# A minibinder for a DUF433 protein

The starting design is a helical, 91-residue minibinder that sits against a DUF433 domain-containing protein from Planctomycetia. Every structure and outcome here comes from computation, not from experiment.

Target: MSTTLETTLVRTPDTCGGRLRIDGTRMTVGHIVWLTRQGLSAEQIVEQHPQRTLGEIHTVLAWYYDHREAFDAEMAEDNECDEAAARQWADKAS

Starting design: QLIANRVAGFMARHPEAGEKLLRAAERAGDEESLRRAALALEDEHGDAAMYMLALLQELVRLEGEERERQLSAFPPEVRERIVRTVERLRQ

Co-folded model of the target and the binder:
């Protein structure tokens, strides 16, 4: 008898800007990584996001640690794009 | 990395969704109500709702230069609304 993991990570072009996320949710891998960088444990993340499970969080973290270098570069690029958009928005409105 | 940039970037790209998100934050009367509102919006707006929650929680803690740096990501009108929301949550 075989088993499968219930948590799948997916990218969908029209969902969350195509960012990697937990399938069936709008919770991105980048958001979970960001929360851990703020010092939250997986248990604390679930406390703040009770629709998530520890299995989901640990699946994301396991994937992240296996892809850390490339995914950190992706997150850095996303942050730069968000920063540029925010600067343009703030400048236009002032 | 500044959480404010993520929120502001979303609001700049999705004005109607951003307004809905900001209004939900404004209607919350305390931190627990804010958390419930953000969770209710997660299915519709994804991680943007949770980033808004994280931003407001952070702004409640921050003071001085770091607080102003985060707020500078937003146009003045939006910044004023965020500040009012944060001040209410501090009580």
């Amino acid at each position: 008898m075989s088993t499968t993991l219930e948590t799948t990570l997916v990218r969908t072009p029209d969902t969350c800007g195509g960012r990697l996320r937990i399938d069936g949710t709008r919770m991105t891998v980048g958001h979970i990584v960001w929360l851990t960088r703020q010092g939250l444990s997986a248990e604390q993340i679930v406390e703040q996001h009770p629709q998530r499970t520890l299995g989901e969080i640990h699946t994301v973290l396991a994937w992240y640690y296996d892809h850390r270098e490339a995914f950190d570069a992706e997150m850095a690029e996303d942050n730069e794009c968000d920063e540029a958009a925010a600067r343009q928005w703030a400048d236009k409105a002032s | 990395q500044l959480i404010a940039n993520r929120v502001a970037g979303f609001m700049a790209r999705h004005p109607e969704a951003g307004e809905k998100l900001l209004r939900a934050a404004e209607r919350a009367g305390d931190e627990e109500s804010l958390r419930r509102a953000a969770l209710a919006l997660e299915d519709e707006h994804g991680d943007a709702a949770m980033y808004m929650l994280a931003l407001l929680q952070e702004l409640v803690r921050l003071e001085g230069e770091e607080r102003e740096r985060q707020l500078s990501a937003f146009p003045p009108e939006v910044r004023e609304r965020i500040v009012r929301t944060v001040e209410r949550l501090r009580q």

Binder helix 1 lies along the target's C-terminal helix, with Arg6 and Arg13 forming salt bridges to target Asp82. Met11, Ala12, Pro75 and Val78 gather around target Trp89. Helix 3 meets the target loop carrying Arg26, while helix 4 sets Tyr51 against target His31 and Ala54 against target Trp34.

Each step is compared with the working design, the best so far. Residues are the binder's unless marked as the target's.

## Helix 1 and the neighbouring contacts

Step 1, p.Ala12Leu + p.Leu39Phe + p.Asp43Asn, is predicted to be damaging and is discarded. The variant has no reliable placement on the target. Ala12 previously rested against target Trp89, so leucine may crowd the indole ring, although the larger residue at 39 or the lost charge at 43 could also matter.

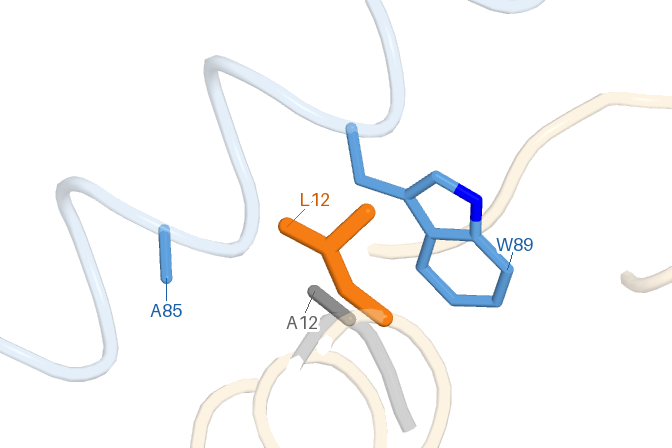
The p.Ala12Leu site with target Ala85 and Trp89, showing the old side chain in gray, the new in orange and target residues in blue. Throughout, dashed lines are the polar contacts of just the one model drawn; the description keeps to bonds found in a majority of the models.

In step 2, p.Leu2Phe + p.Ala8Gly + p.Ala38Met + p.Val83Glu is predicted to be advantageous and becomes the working design. Leu2 had no stable contact, whereas Phe2 reaches target Trp34 and Asn79, plausibly helped by its broad aromatic face. Gly8 only grazes target Ala86, which alanine rested on. Positions 38 and 83 stay off the interface.

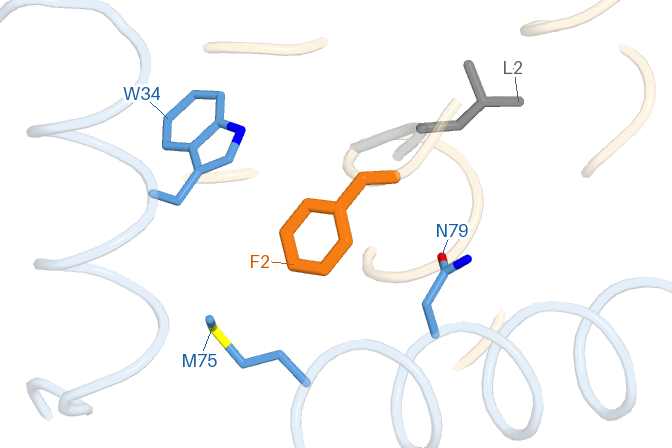
The p.Leu2Phe site with target Trp34, Met75 and Asn79.

Step 3 brings p.Gly9Ala + p.Arg35His, predicted to be advantageous and carried forward. Alanine, which suits helices better than glycine, adds a methyl group against target Asp82. His35 lies against target Gln48 and hydrogen-bonds to its backbone, where Arg35 had no lasting contact in the preceding design. Either mutation could explain the gain.

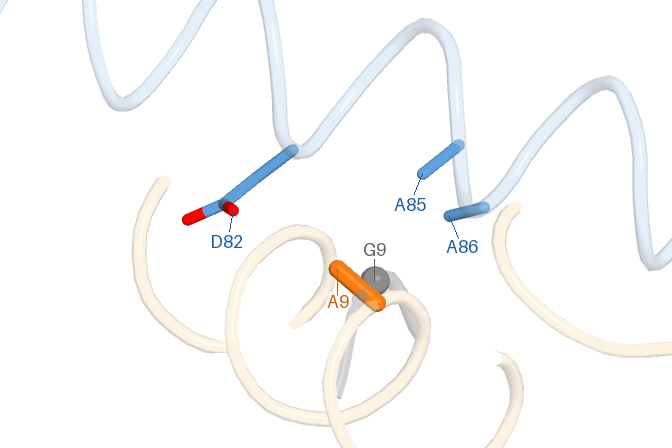
The p.Gly9Ala site with target Asp82, Ala85 and Ala86.

For step 4, p.Phe10His + p.Glu42His, the prediction is damaging, and both mutations are dropped. Position 42 trades a hydrogen bond to target His49 for contact with target Met27. Neither residue at 10 contacts the target, so any cost there might lie in the binder's own packing.

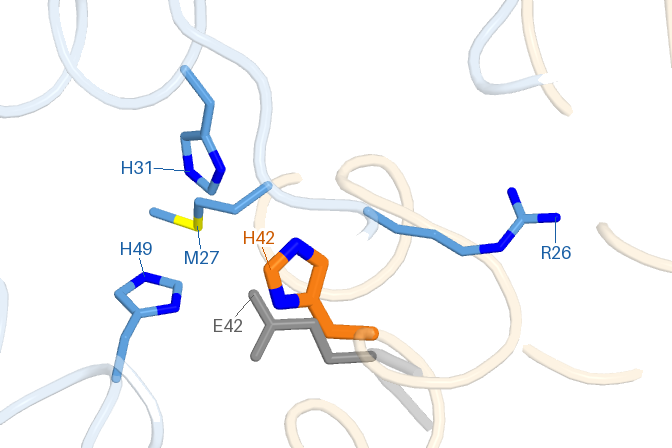
The p.Glu42His site with target Arg26, Met27, His31 and His49.

Step 5 tries p.Gly8Phe + p.Asp43Glu + p.Glu77Gln, predicted to be severely damaging. No dependable complex emerges. Gly8 sits just off target Ala86 and Trp89, and a phenyl ring may not fit that gap.

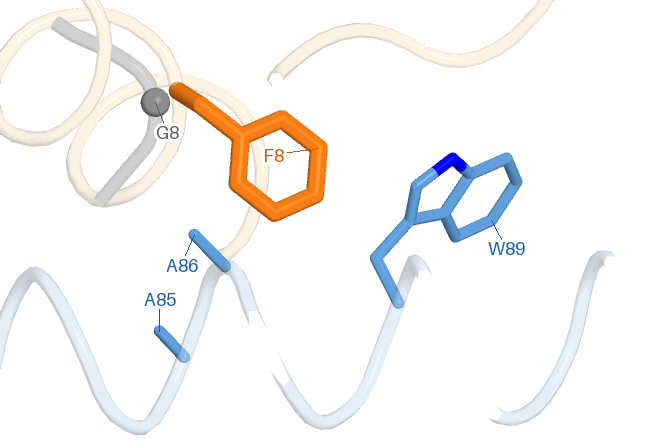
The p.Gly8Phe site with target Ala85, Ala86 and Trp89.

The step 6 combination, p.Gly8Ala + p.His35Arg + p.Asp43Glu, is predicted to be damaging. Ala8 gains contact with target Ala86 and Trp89, Arg35 loses the hold on target Gln48, and position 43 remains marginal. Added contact need not help: even a methyl group might hold two helices apart.

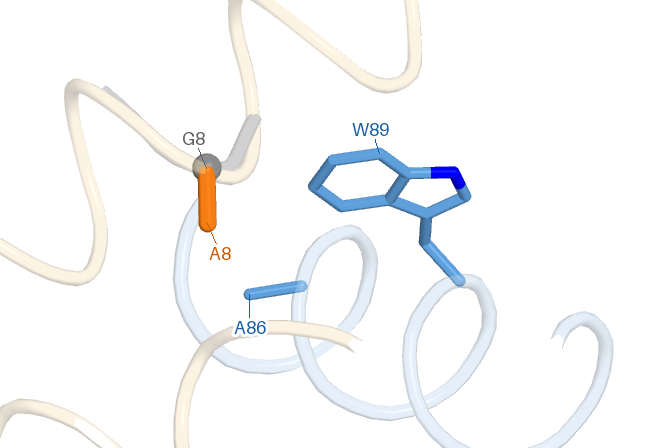
The p.Gly8Ala site with target Ala86 and Trp89.

## Around target Asp82 and Trp89

Step 7, p.Arg6Gln + p.Gly8Ser + p.Ala12Val + p.Val78Phe, is predicted to be highly damaging. Neutral Gln6 gives up the salt bridge to target Asp82. Ser8, Val12 and Phe78 all touch target Trp89 with more bulk than before, so lost charge and crowding are both plausible causes.

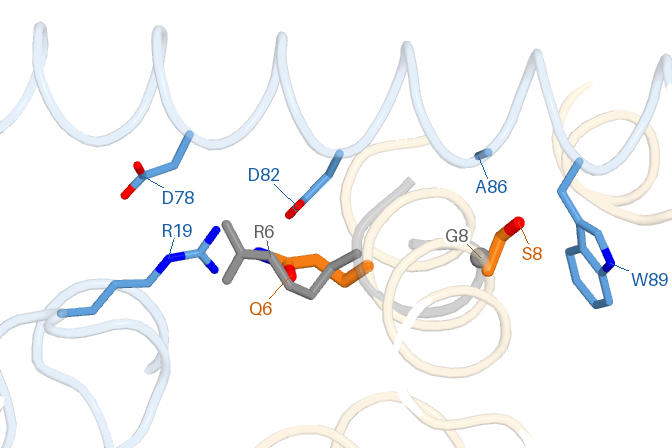
The p.Arg6Gln and p.Gly8Ser sites with target Arg19, Asp82, Ala86 and Trp89.

With p.Arg6Lys + p.Tyr51Arg + p.Pro75Ala + p.Val78Ile, step 8 is predicted to be severely damaging. The binder finds no convincing position. Lysine preserves the charge at 6, but Tyr51's ring against target His31 and Trp34 is gone, and two nonpolar partners of target Trp89 change shape. The step 3 design stands.

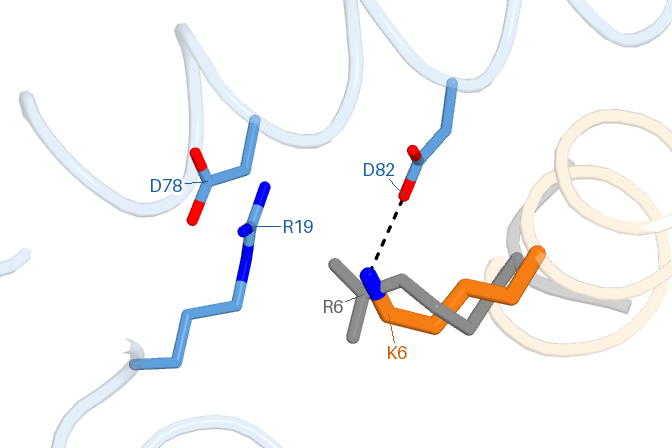
The p.Arg6Lys site with target Arg19, Asp78 and Asp82.

Step 9 combines p.Ile3Pro + p.Arg6Lys + p.Glu42His and is predicted to be advantageous, giving a new working design. Pro3 retains contact with target Trp34. Lys6 keeps the salt bridge to target Asp82 and no longer presses against the positively charged target Arg19, though it remains close. His42 again meets target Met27. Both Lys6 and His42 appeared in unfavorable sets earlier, a reminder that a combination's outcome cannot be assigned to each member.

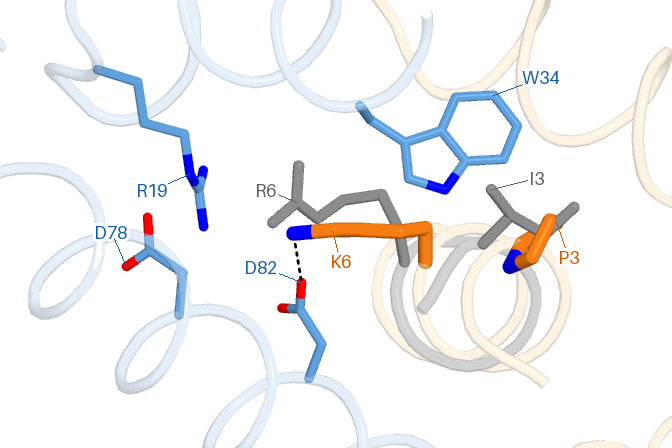
The p.Arg6Lys and p.Ile3Pro sites with target Arg19, Trp34, Asp78 and Asp82.

## The central patch and position 6

In step 10, p.Phe2Leu + p.His35Arg + p.His42Glu + p.Tyr51Asp is predicted to be very damaging. Leu2 and Asp51 both lose target Trp34, and Arg35 only skims target Gln48, while Glu42 recovers its hydrogen bond to target His49. Removing two aromatic partners of one tryptophan is a likely cost.

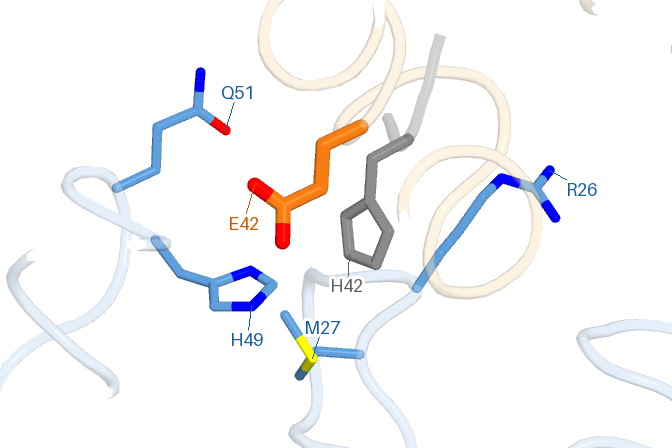
The p.His42Glu site with target Arg26, Met27, His49 and Gln51.

Three reversions make up step 11, p.Lys6Arg + p.Gly8Ala + p.His42Glu, predicted to be strongly damaging. Arg6 keeps the salt bridge, Ala8 again touches target Ala86 and Trp89, and Glu42 makes only glancing contacts. Asp47 slips from target Thr28 but gains a salt bridge to target Arg19. These shifts do not readily explain so large a decline.

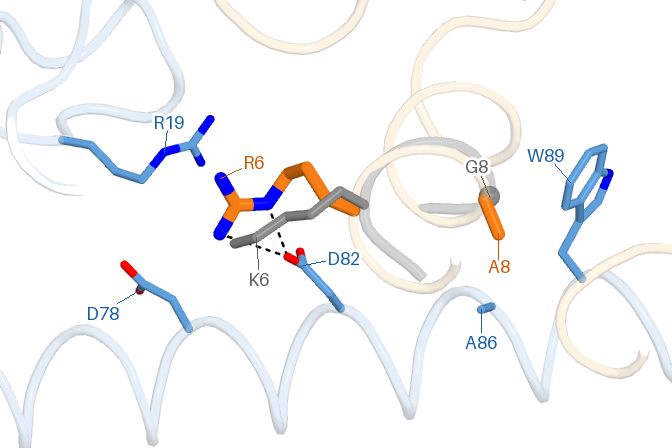
The p.Lys6Arg and p.Gly8Ala sites with target Arg19, Asp82, Ala86 and Trp89.

Step 12, p.Lys6Arg + p.Glu44Arg + p.Tyr51His, is predicted to be severely damaging. The salt bridge at 6 survives. His51 hydrogen-bonds to target His31, but its smaller ring no longer reaches target Trp34. Arg44 also brings positive charge near target Arg26, which may be unfavorable despite little contact.

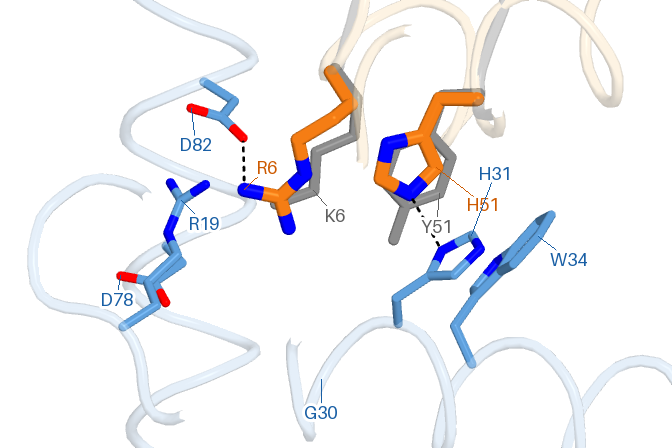
The p.Lys6Arg and p.Tyr51His sites with target Arg19, His31, Trp34 and Asp82.

For p.Lys6Tyr + p.Glu44Asn + p.Val78Leu, step 13, the predicted effect is damaging. Uncharged Tyr6 cannot form the salt bridge to target Asp82, the clearest loss. Asn44 stays peripheral, and Leu78 still meets target Trp89. The step 9 design remains in place.

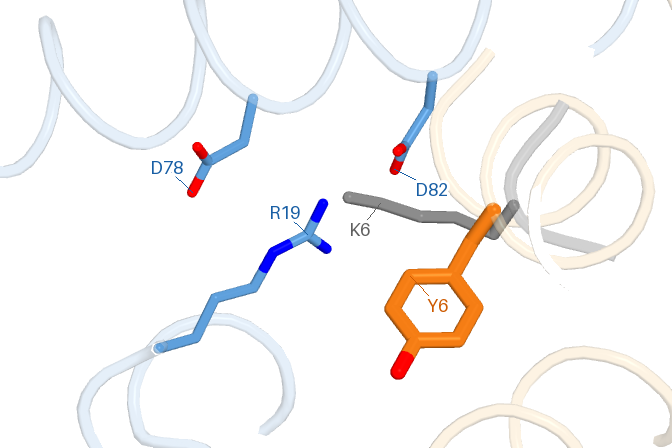
The p.Lys6Tyr site with target Arg19, Asp78 and Asp82.

## Helix 3 and the target loops

Step 14 introduces p.Gln1Pro + p.Asp30Ser + p.Asp43Glu, predicted to be advantageous and adopted as the working design. Positions 1 and 30 make no stable target contact. Where Asp43 only brushed target Arg26, Glu43 makes a backbone hydrogen bond to it, so the benefit may involve how the main chain sits. Glu43 did not make this bond in step 6, which suggests that context matters.

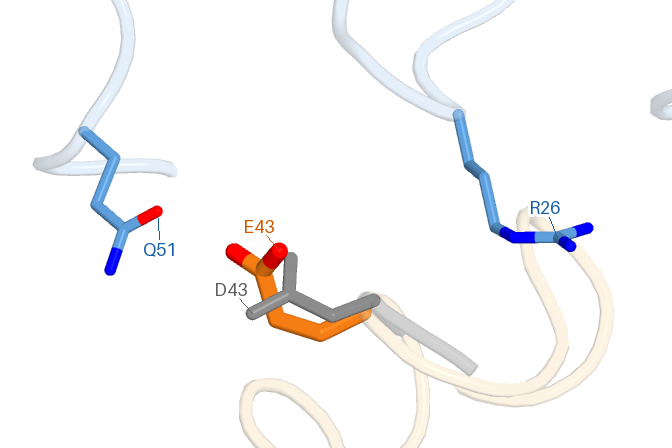
The p.Asp43Glu site with target Arg26 and Gln51.

In step 15, p.His35Arg + p.His45Gln + p.Arg67Gln is predicted to be tolerated, with essentially no change, and is not kept. Arg35 preserves the hydrogen bond to the backbone of target Gln48, though not histidine's packing. Position 45 is marginal and 67 is off the interface. Histidine therefore seems dispensable at 35 in this setting.

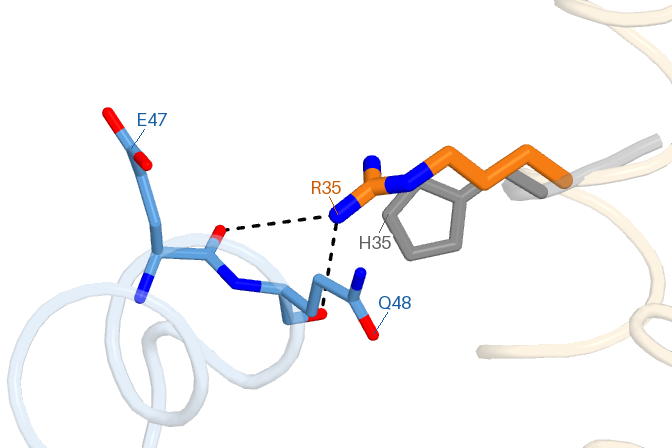
The p.His35Arg site with target Glu47 and Gln48.

## The target's C-terminal helix and Arg26 loop

Step 16, p.Lys6His + p.Ala9Phe + p.Ala73Val, is predicted to be highly damaging. Mostly neutral histidine offers target Asp82 only a hydrogen bond, and Arg13 loses its salt bridge there too. Phe9 spreads over target Asp82 and Ala85, perhaps obstructing that pairing, while Val73 remains marginal.

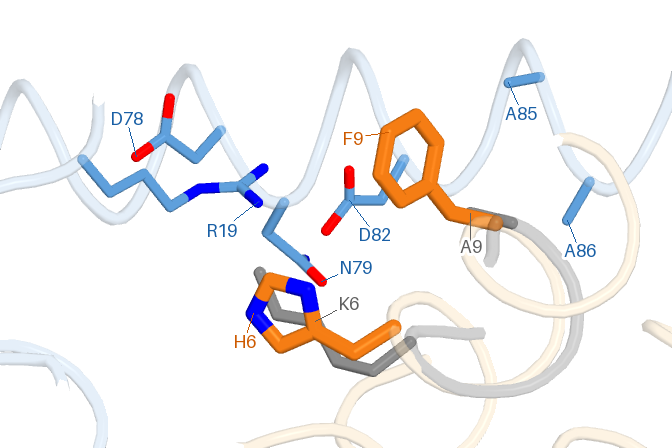
The p.Ala9Phe and p.Lys6His sites with target Asn79, Asp82, Ala85 and Ala86.

Step 17 makes p.Ala9Lys + p.Tyr51Gln + p.Ala73Leu, predicted to be severely damaging. The complex cannot be modelled with confidence. Lysine might seem suited to target Asp82, but Ala9 already touches that residue, probably leaving little room. Gln51 also removes the ring that bridged target His31 and Trp34.

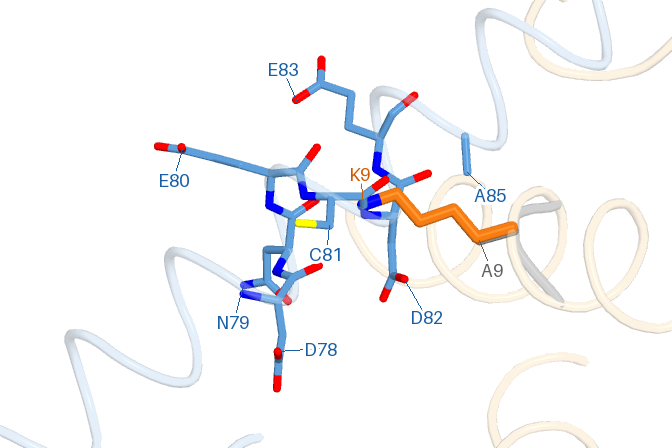
The p.Ala9Lys variant laid onto the earlier design's pose, with target Asn79, Asp82, Glu83 and Ala85.

In step 18, the prediction for p.Met11Leu + p.Met50Ala + p.Pro75Lys is very damaging. Leu11 and Lys75 keep their predecessors' contacts, including target Trp89, but neighbouring Pro76 loses target Ser94, perhaps because the loop lacks proline's rigidity. Ala50 touches target His31 instead of target His49, and Tyr51 loses its hydrogen bond to target His31.

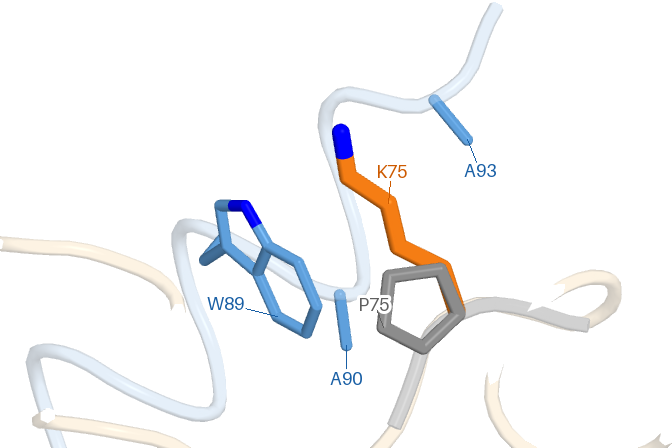
The p.Pro75Lys site with target Trp89, Ala90 and Ala93.

Step 19, p.Glu43Lys + p.Gly46Ser, is predicted to be damaging and is set aside. Lys43 lies against target Gln51 and loses the backbone hydrogen bond to target Arg26, possibly through charge repulsion. Ser46 loses glycine's faint contact with the same arginine and may constrain the turn into helix 4.

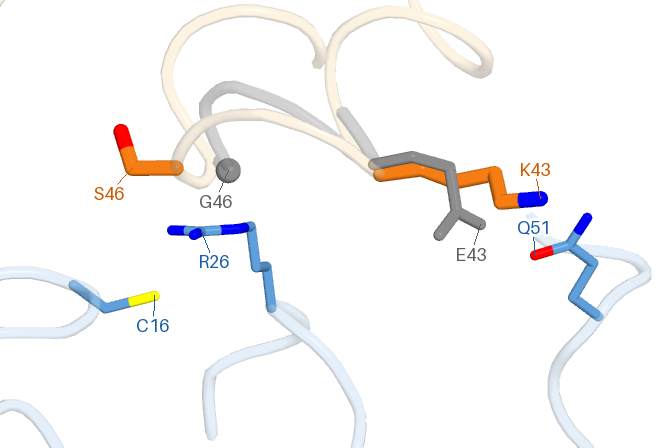
The p.Glu43Lys and p.Gly46Ser sites with target Cys16, Arg26 and Gln51.

## The whole interface

The best design comes from step 14 and accumulates the mutations of steps 2, 3, 9 and 14. It is predicted to be far better than the start, with a confidently modelled interface.

Final design: PFPANKVGAFMARHPEAGEKLLRAAERAGSEESLHRAMLALHEEHGDAAMYMLALLQELVRLEGEERERQLSAFPPEVRERIERTVERLRQ

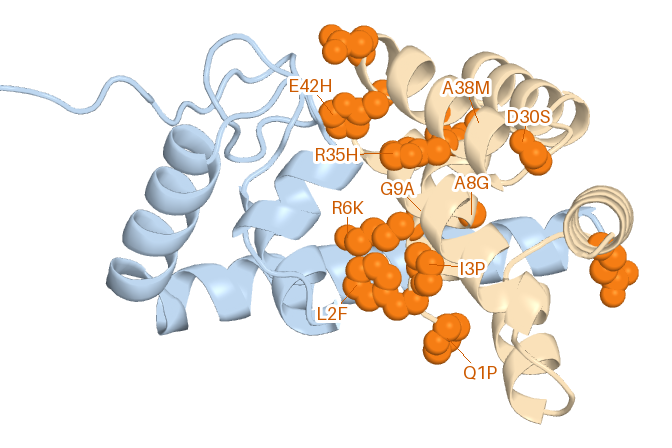
The final complex, with the target in pale blue, the binder in pale orange and side chains that differ from the start as orange spheres.

Because mutations always came in groups, preferences at single positions are inferences. The predictions favor aromatic side chains around target Trp34: Phe2, and Tyr51, which also hydrogen-bonds to target His31. Target Asp82 favors positive partners, here Lys6 and Arg13. Helix 1 does best with a low profile at Gly8, Ala9 and Ala12, while nonpolar Met11, Pro75 and Val78 help enclose target Trp89.

Along the target's loops, the favored design sets His42 against target Met27, Met50 against target His49, and acidic Glu43 and Asp47 by target Arg26 and Thr28. Position 35 supplies a hydrogen bond to the backbone of target Gln48, from histidine or, in some settings, arginine.

The predictions argue against enlarging positions 8, 9, 12 or 78 beyond their final residues, neutralizing position 6, replacing Tyr51 or Pro75, and placing positive charge beside target Arg26.